# Varying a nanobody against a VRR-NUC domain-containing protein

The target was a VRR-NUC domain-containing protein from Bacillota: MRESTLERRLEREVRRLGGKAPKWVSPGNRGVPDRLVILPGGRTVYVELKAPGKPLQPLQRKWAKTLQELGHEVYKIDSNDDIDRFIAEVSGKAGDAR

The starting nanobody, numbered sequentially rather than by an antibody scheme: AVQLQASGGGFVQPGGSLRLSCAASGFSSGRYDMGWFRQAPGKEREFVSAIRWRGGYTYYADSVKGRFTISRDNSKNTVYLQMNSLRAEDTATYYCAASYVYLTESPTDYYWGQGTQVTVSS

The predicted pose of the binder on its target:
Amino acid sequence: MRESTLERRLEREVRRLGGKAPKWVSPGNRGVPDRLVILPGGRTVYVELKAPGKPLQPLQRKWAKTLQELGHEVYKIDSNDDIDRFIAEVSGKAGDAR
Amino acid sequence: AVQLQASGGGFVQPGGSLRLSCAASGFSSGRYDMGWFRQAPGKEREFVSAIRWRGGYTYYADSVKGRFTISRDNSKNTVYLQMNSLRAEDTATYYCAASYVYLTESPTDYYWGQGTQVTVSS
């Protein structure tokens, strides 16, 4: 499974929710998450896409920690199952573990 | 430094129950995910369950769905795994895991605790 396949699926599924998943680039700030996922109702979350089993790079880990400590959500997605869980959470359909 | 202390493993007959606990320290806030992986001898470490810091969302590997329940007590920075209807194939070392990012089934990008042994045998 390639990262680009996951990327295209993420974009499609977010659009189905009425949202946008643009790439996010911050010149001078290496390691920011790949994508902002912007959803109806004023919710924005950060997404880092990886090929299956690939770890976050050191700067990406630092950014993920910083964003989480500031109260923002950061998702690492490296599989179709991760996309399924992500979409369920942000759409309000998560909780199969009730 | 981040530390995860797992406990509650033991010996149990098939069909029995155990409850694992994992206490976390060294995080600057409660905004981190927690979960459980397991590793049987000669196998790769595999995902068991995870719980999100936000919203209380929970996830389970298909092999444990309906039998295991993950829960979290944020006041104690502790995650629990209630394991019911245990089977011989559940025998493994169980590892507590935590992450500042969404816990995936891949074992990368986690802080790890020491393992606790669960043995299911007649």
């Amino acid at each position: 499974m390639r990262e680009s396949t996951l990327e295209r699926r993420l974009e499609r599924e977010v659009r189905r929710l009425g949202g946008k998943a643009p790439k996010w680039v911050s010149p001078g700030n290496r390691g920011v998450p790949d994508r902002l996922v912007i959803l109806p109702g004023g919710r924005t979350v950060y997404v880092e896409l990886k090929a299956p089993g690939k770890p976050l790079q050191p700067l990406q880990r630092k950014w993920a920690k910083t964003l989480q400590e500031l109260g923002h959500e950061v998702y690492k997605i490296d599989s179709n199952d991760d996309i399924d869980r992500f979409i369920a959470e942000v759409s309000g359909k998560a909780g199969d573990a009730r | 430094a981040v530390q995860l202390q797992a406990s509650g493993g033991g010996f149990v007959q098939p069909g029995g129950s155990l409850r694992l606990s994992c206490a976390a320290s060294g995080f600057s806030s409660g905004r981190y995910d927690m979960g459980w992986f397991r590793q049987a001898p000669g196998k790769e470490r595999e995902f068991v369950s995870a719980i999100r810091w936000r919203g209380g969302y929970t996830y389970y590997a298909d092999s444990v769905k309906g039998r295991f329940t993950i829960s979290r007590d944020n006041s104690k920075n502790t995650v629990y795994l209630q394991m019911n209807s245990l089977r011989a194939e559940d025998t493994a070392t169980y590892y507590c895991a935590a992450s500042y990012v969404y816990l995936t089934e891949s074992p990368t990008d986690y802080y790890w605790g020491q393992g606790t042994q669960v043995t299911v045998s007649s």

All structures and binding effects described here, however plausible, were computed rather than measured.

## The CDR2 and CDR1 contacts

The first step, Y57R, replaced a CDR2 tyrosine that lay against the target's Glu89 and Ala94. Computed binding stayed about level, and the starting design was retained. Arg57 formed a salt bridge with target Glu89 and a hydrogen bond to the backbone of Lys93, but the binder's Arg52 and Tyr59 stopped packing against Glu89. These gains and losses may have cancelled out.

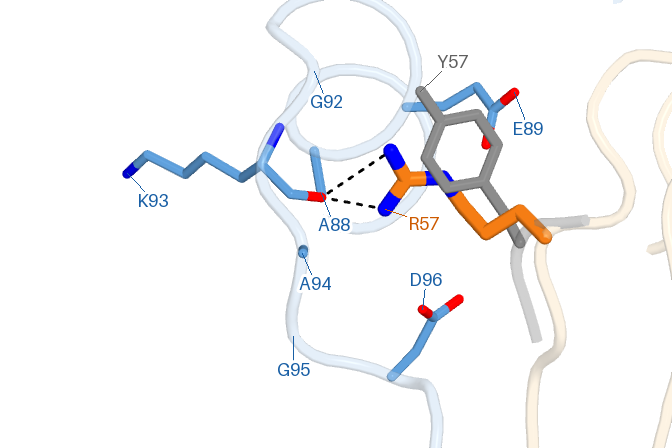
Y57R, with the old side chain in gray, the new one in orange and target residues, including Glu89, Lys93 and Ala94, in blue. The close-ups each come from a single predicted structure, whose polar contacts are dashed; the text goes by what most predictions agree on, which may be fewer bonds.

In CDR1, R31N shortened an arginine that touched the target's Gln68 and Gly71 and hydrogen-bonded to the backbone of Glu69. The variant outperformed the start in silico and became the best design so far. Asn31 rested on target Gln68 and hydrogen-bonded to the backbones of Gln68 and His72. A short amide probably suited the backbone exposed where this helix ended, enough to offset losses elsewhere, including the salt bridge from binder Arg54 to target Glu73.

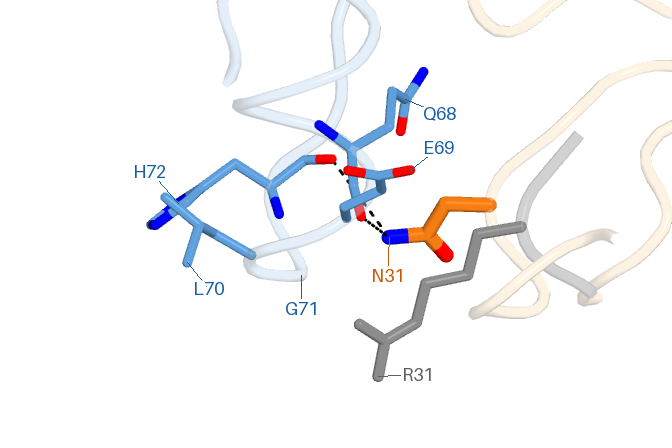
R31N beside the target stretch from Gln68 to His72.

## Around the target's Lys76 and Arg85

T104E put an acid in place of a CDR3 threonine that, in the R31N design, touched and hydrogen-bonded to the target's Lys76. The modelled interaction got weaker. No reliable pose emerged, so the cause remained unclear, but a nearby lysine was not enough to make glutamate favorable.

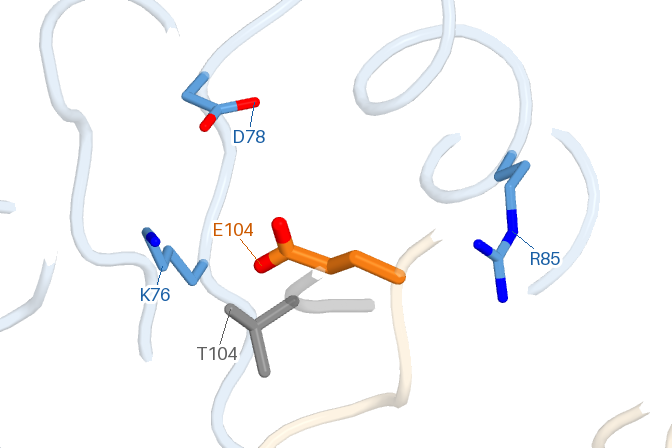
T104E with the target's Lys76, Asp78 and Arg85.

The next swap, Y59D, changed a CDR2 tyrosine that leaned on the target's Arg85. Computed binding went down. Asp59 did form a salt bridge with that arginine, while binder Tyr102 lost contact with target Glu73. Charged groups must shed water to pair up, so the new bridge may have been worth less than the aromatic packing it replaced.

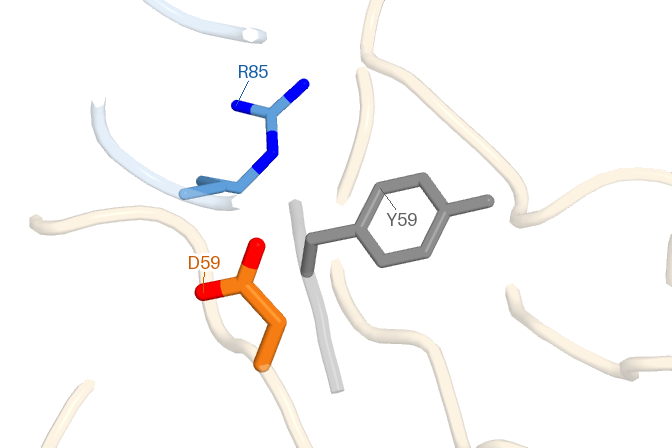
Y59D next to the target's Arg85.

D109I altered a CDR3 aspartate that sat against the target's Pro55 and Leu56, hydrogen-bonded to the Leu56 backbone and formed a salt bridge with Lys76. This variant underperformed the best design so far in silico, and it could not be placed on the target with confidence. Isoleucine offers neither a charge nor a side-chain hydrogen bond, which probably mattered here.

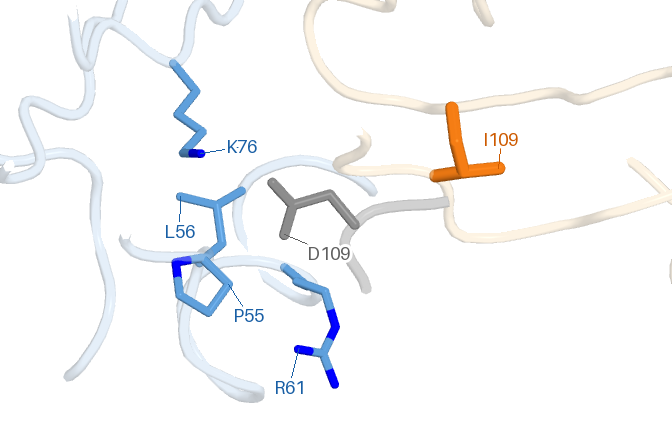
D109I among the target's Pro55, Leu56, Arg61 and Lys76.

D109W exchanged the same aspartate, with its links to target Leu56 and Lys76, for a large aromatic residue. Predicted binding fell. The pose shifted, and Trp109 found no lasting contact with the target, although other binder residues picked up some. Both swaps at this position suggested that hydrophobic bulk could not stand in for a small acid.

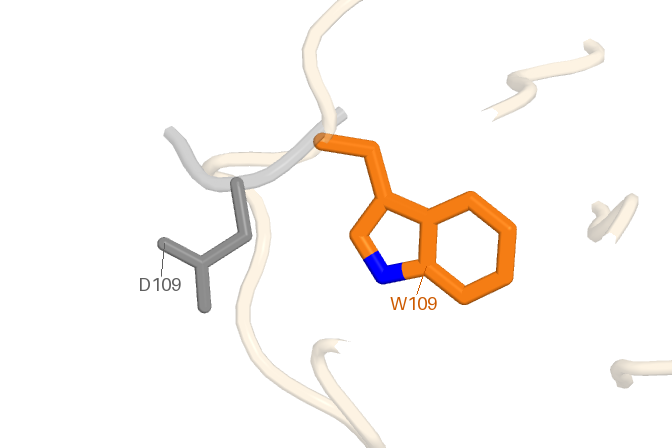
D109W, with the old binder laid onto the new pose and no target residue near enough to draw.

## CDR1 and CDR3 near the Gln68 helix

N31Q added a methylene group to the binder asparagine that bonded to the backbones of target Gln68 and His72. The result was a weaker modelled interaction. Gln31 still touched and hydrogen-bonded to Gln68, but the bond to His72 was gone. Because the amide group was unchanged, side-chain length seemed the likely cause.

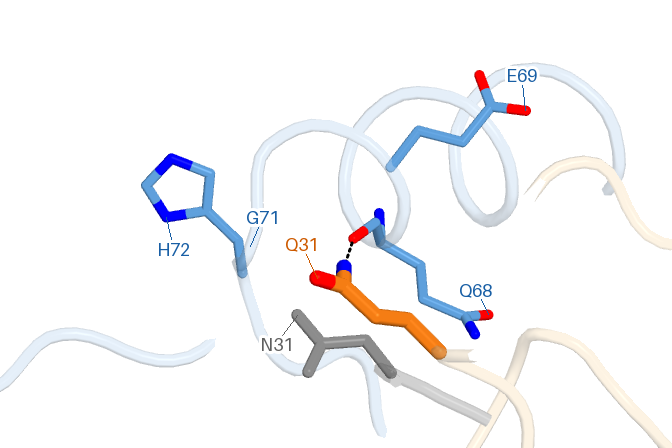
N31Q with the target's Gln68, Glu69, Gly71 and His72.

In CDR3, V101F enlarged a valine nestled against the target's Leu56 and Lys76. In silico, it underperformed the best design so far. Phe101 kept those partners and added target Val74, and CDR2 gained contacts as well. The contacts did not explain the result, a reminder that a busier interface need not be a more favorable one.

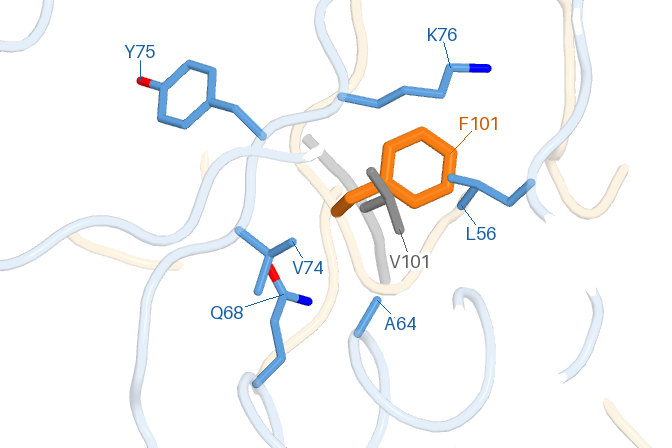
V101F amid target residues including Leu56, Val74 and Lys76.

S29L placed a hydrophobic side chain where a CDR1 serine only grazed the target's Gln68 and Glu69. Computed binding dropped, and the variant's position on the target was uncertain. The serine had little contact to lose, so the cost may have come from crowding or a change in the loop's shape.

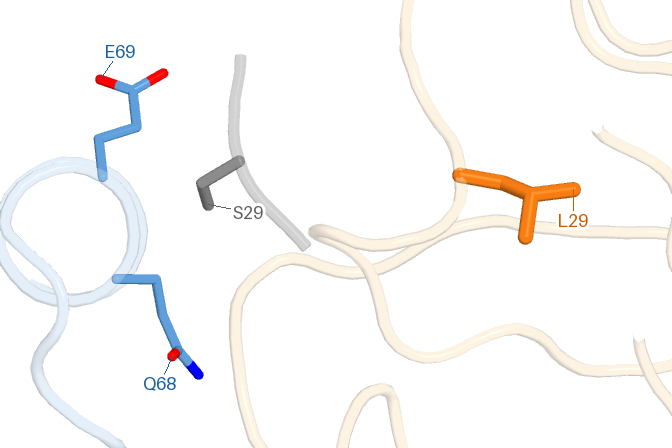
S29L laid onto the earlier design's pose, near the target's Gln68 and Glu69.

## The Glu73 to Lys76 strand and its surroundings

Y102D replaced a CDR3 tyrosine that packed against the target's Gln68, Glu73 and Tyr75 while its backbone hydrogen-bonded to those of Val74 and Lys76. The modelled interaction got far weaker, with no dependable pose. Aspartate removed the ring and would have brought a negative charge near target Glu73, which together may have unsettled the backbone pairing.

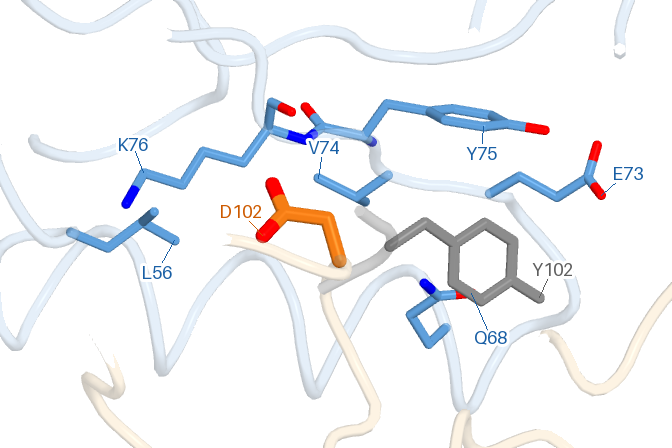
Y102D laid onto the earlier design's pose, with the target's Gln68 and Glu73 to Lys76.

One position along, L103Y changed a leucine lodged against the target's Tyr75, Arg85 and Phe86. Computed binding went down. Tyr103 touched target Lys76 instead of those residues, and the binder's neighboring Tyr102 lost contact with target Glu73. The rigid ring probably could not settle where the smaller, branched leucine had fitted.

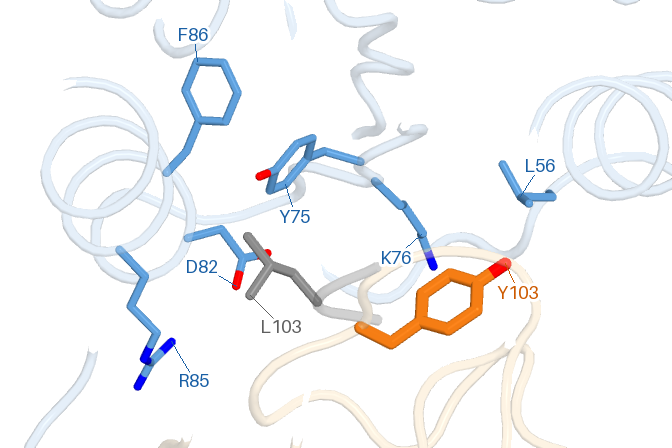
L103Y with target residues including Tyr75, Lys76, Arg85 and Phe86.

Back in CDR1, N31Y put a ring in place of the asparagine that bonded to the target backbone at Gln68 and His72. It probably underperformed in silico, though with some doubt, and Asn31 stayed. Tyr31 lay across target Gln68, Glu69 and Gly71 without those hydrogen bonds. Like arginine and glutamine, it missed the His72 backbone, which may be what set asparagine apart.

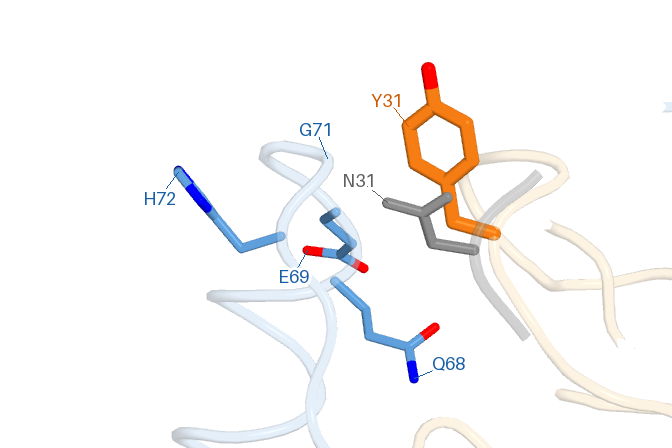
N31Y beside the target's Gln68, Glu69, Gly71 and His72.

R52Q neutralized the CDR2 arginine that formed a salt bridge with the target's Glu89. Predicted binding fell steeply, and no trustworthy pose was found. Glutamine is shorter and uncharged, so the likeliest reading was that this charge pair helped anchor CDR2.

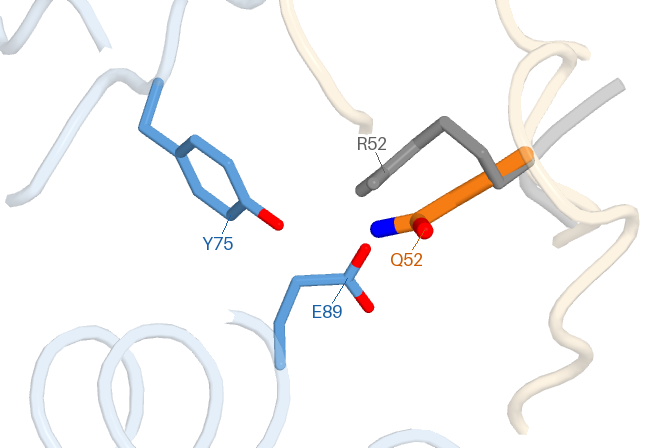
R52Q with the target's Tyr75 and Glu89.

The step Y102E returned to the binder tyrosine lying along the target strand, against Glu73 and Tyr75. It underperformed the best design so far by a wide margin in silico. As with aspartate, the binding arrangement could not be settled. The extra reach of glutamate apparently did not make up for losing the ring and placing an acid near target Glu73.

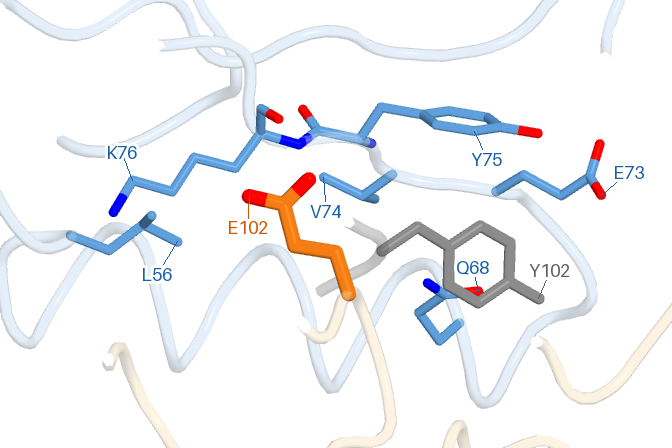
Y102E laid onto the earlier design's pose, with target residues including Gln68, Glu73 and Tyr75.

L103F introduced a purely hydrophobic ring at the leucine that contacted target Tyr75, Arg85 and Phe86. The modelled interaction weakened. Phe103 made no persistent contact with the target, and new contacts from binder Arg52 did not compensate. Since tyrosine had also lost ground here, ring size or shape seemed a more likely obstacle than the hydroxyl group.

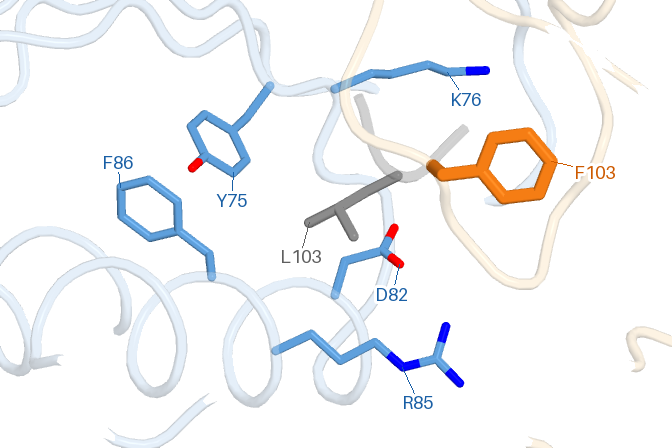
L103F near the target's Tyr75, Arg85 and Phe86.

Y102R brought a positive charge to the position where tyrosine touched target Gln68, Glu73 and Tyr75 and paired with the strand backbone. Computed binding went down, though less than with either acid. Arg102 kept the contact with target Tyr75 and the backbone bond to Val74, but lost the tyrosine's other contacts. Its long chain and flat tip may have partly imitated the ring without repelling Glu73.

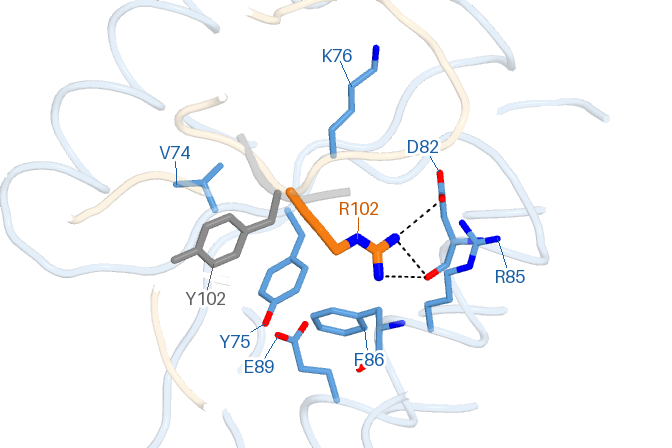
Y102R with target residues including Val74, Tyr75 and Lys76.

## CDR3 at the target's Pro55 and Asp78 loops

T108E, made on the design that still carried only R31N, replaced a threonine that just brushed the target's Pro55 and Arg61. The modelled interaction got stronger, making R31N/T108E the best design so far. Glu108 now rested against target Pro55. Its greater reach probably helped, and attraction to target Arg61 may have contributed, although no salt bridge appeared between them.

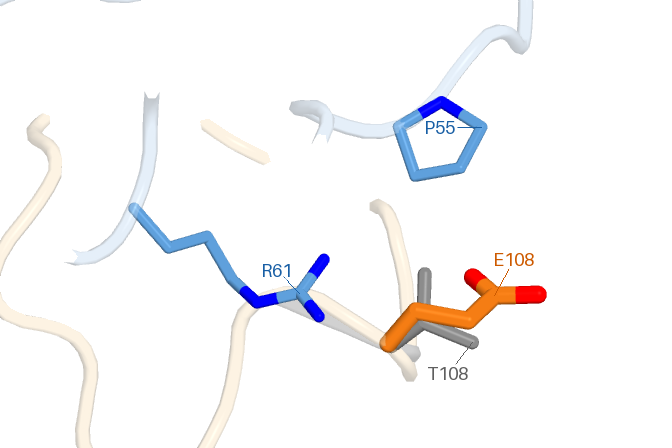
T108E beside the target's Pro55 and Arg61.

E105R reversed the charge of a CDR3 glutamate that formed a salt bridge with the target's Arg85 but also sat near its acidic Asp82. Computed binding went up, and the swap was kept. Arg105 formed salt bridges with target Asp78 and Asp82, while now lying close to the like charge of Arg85. Pairing with the aspartates apparently outweighed that repulsion, suggesting that the whole charged neighborhood mattered more than the existing bridge.

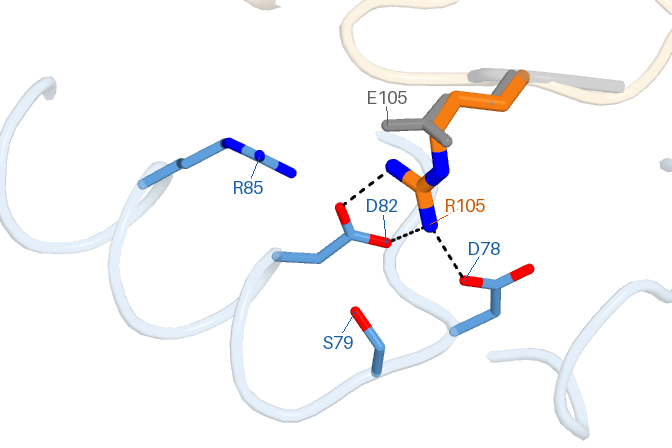
E105R with the target's Asp78, Ser79, Asp82 and Arg85.

## The whole interface

The best design overall carried R31N/E105R/T108E. It far outperformed the start in silico, and its interface was predicted with confidence.

Its sequence was: AVQLQASGGGFVQPGGSLRLSCAASGFSSGNYDMGWFRQAPGKEREFVSAIRWRGGYTYYADSVKGRFTISRDNSKNTVYLQMNSLRAEDTATYYCAASYVYLTRSPEDYYWGQGTQVTVSS

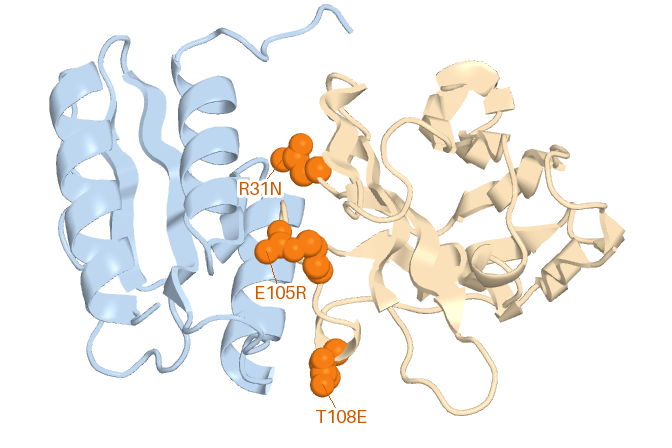
The final complex, with the target in pale blue, the binder in pale orange and the side chains changed by R31N/E105R/T108E as orange spheres.

The predictions favored a binder whose CDR3 paired its backbone with the target strand at Val74 and Lys76. Tyr102 was central to that pairing, and the aliphatic Val101 and Leu103 on either side were preferred to the aromatic residues tried. Farther along the loop, they favored a positive Arg105 facing target Asp78 and Asp82, a longer, acidic Glu108 against Pro55, and the small acid Asp109, which in the final design bonded to the target's Leu56 backbone, Arg61 and Lys76.

Outside CDR3, the predictions favored a short amide, Asn31, for the target backbone at Gln68 and His72, a positive Arg52 opposite target Glu89, and an aromatic Tyr59 against target Arg85. Binder position 57 accepted either tyrosine or arginine.

The changes to avoid most, by predicted binding, were an acid at binder position 102 and the loss of Arg52. Also disfavored were arginine at 102, rings at 101 or 103, hydrophobic residues at 109, leucine at 29, longer side chains at 31, and the acids tried at 59 and 104, even with a positive target residue close by.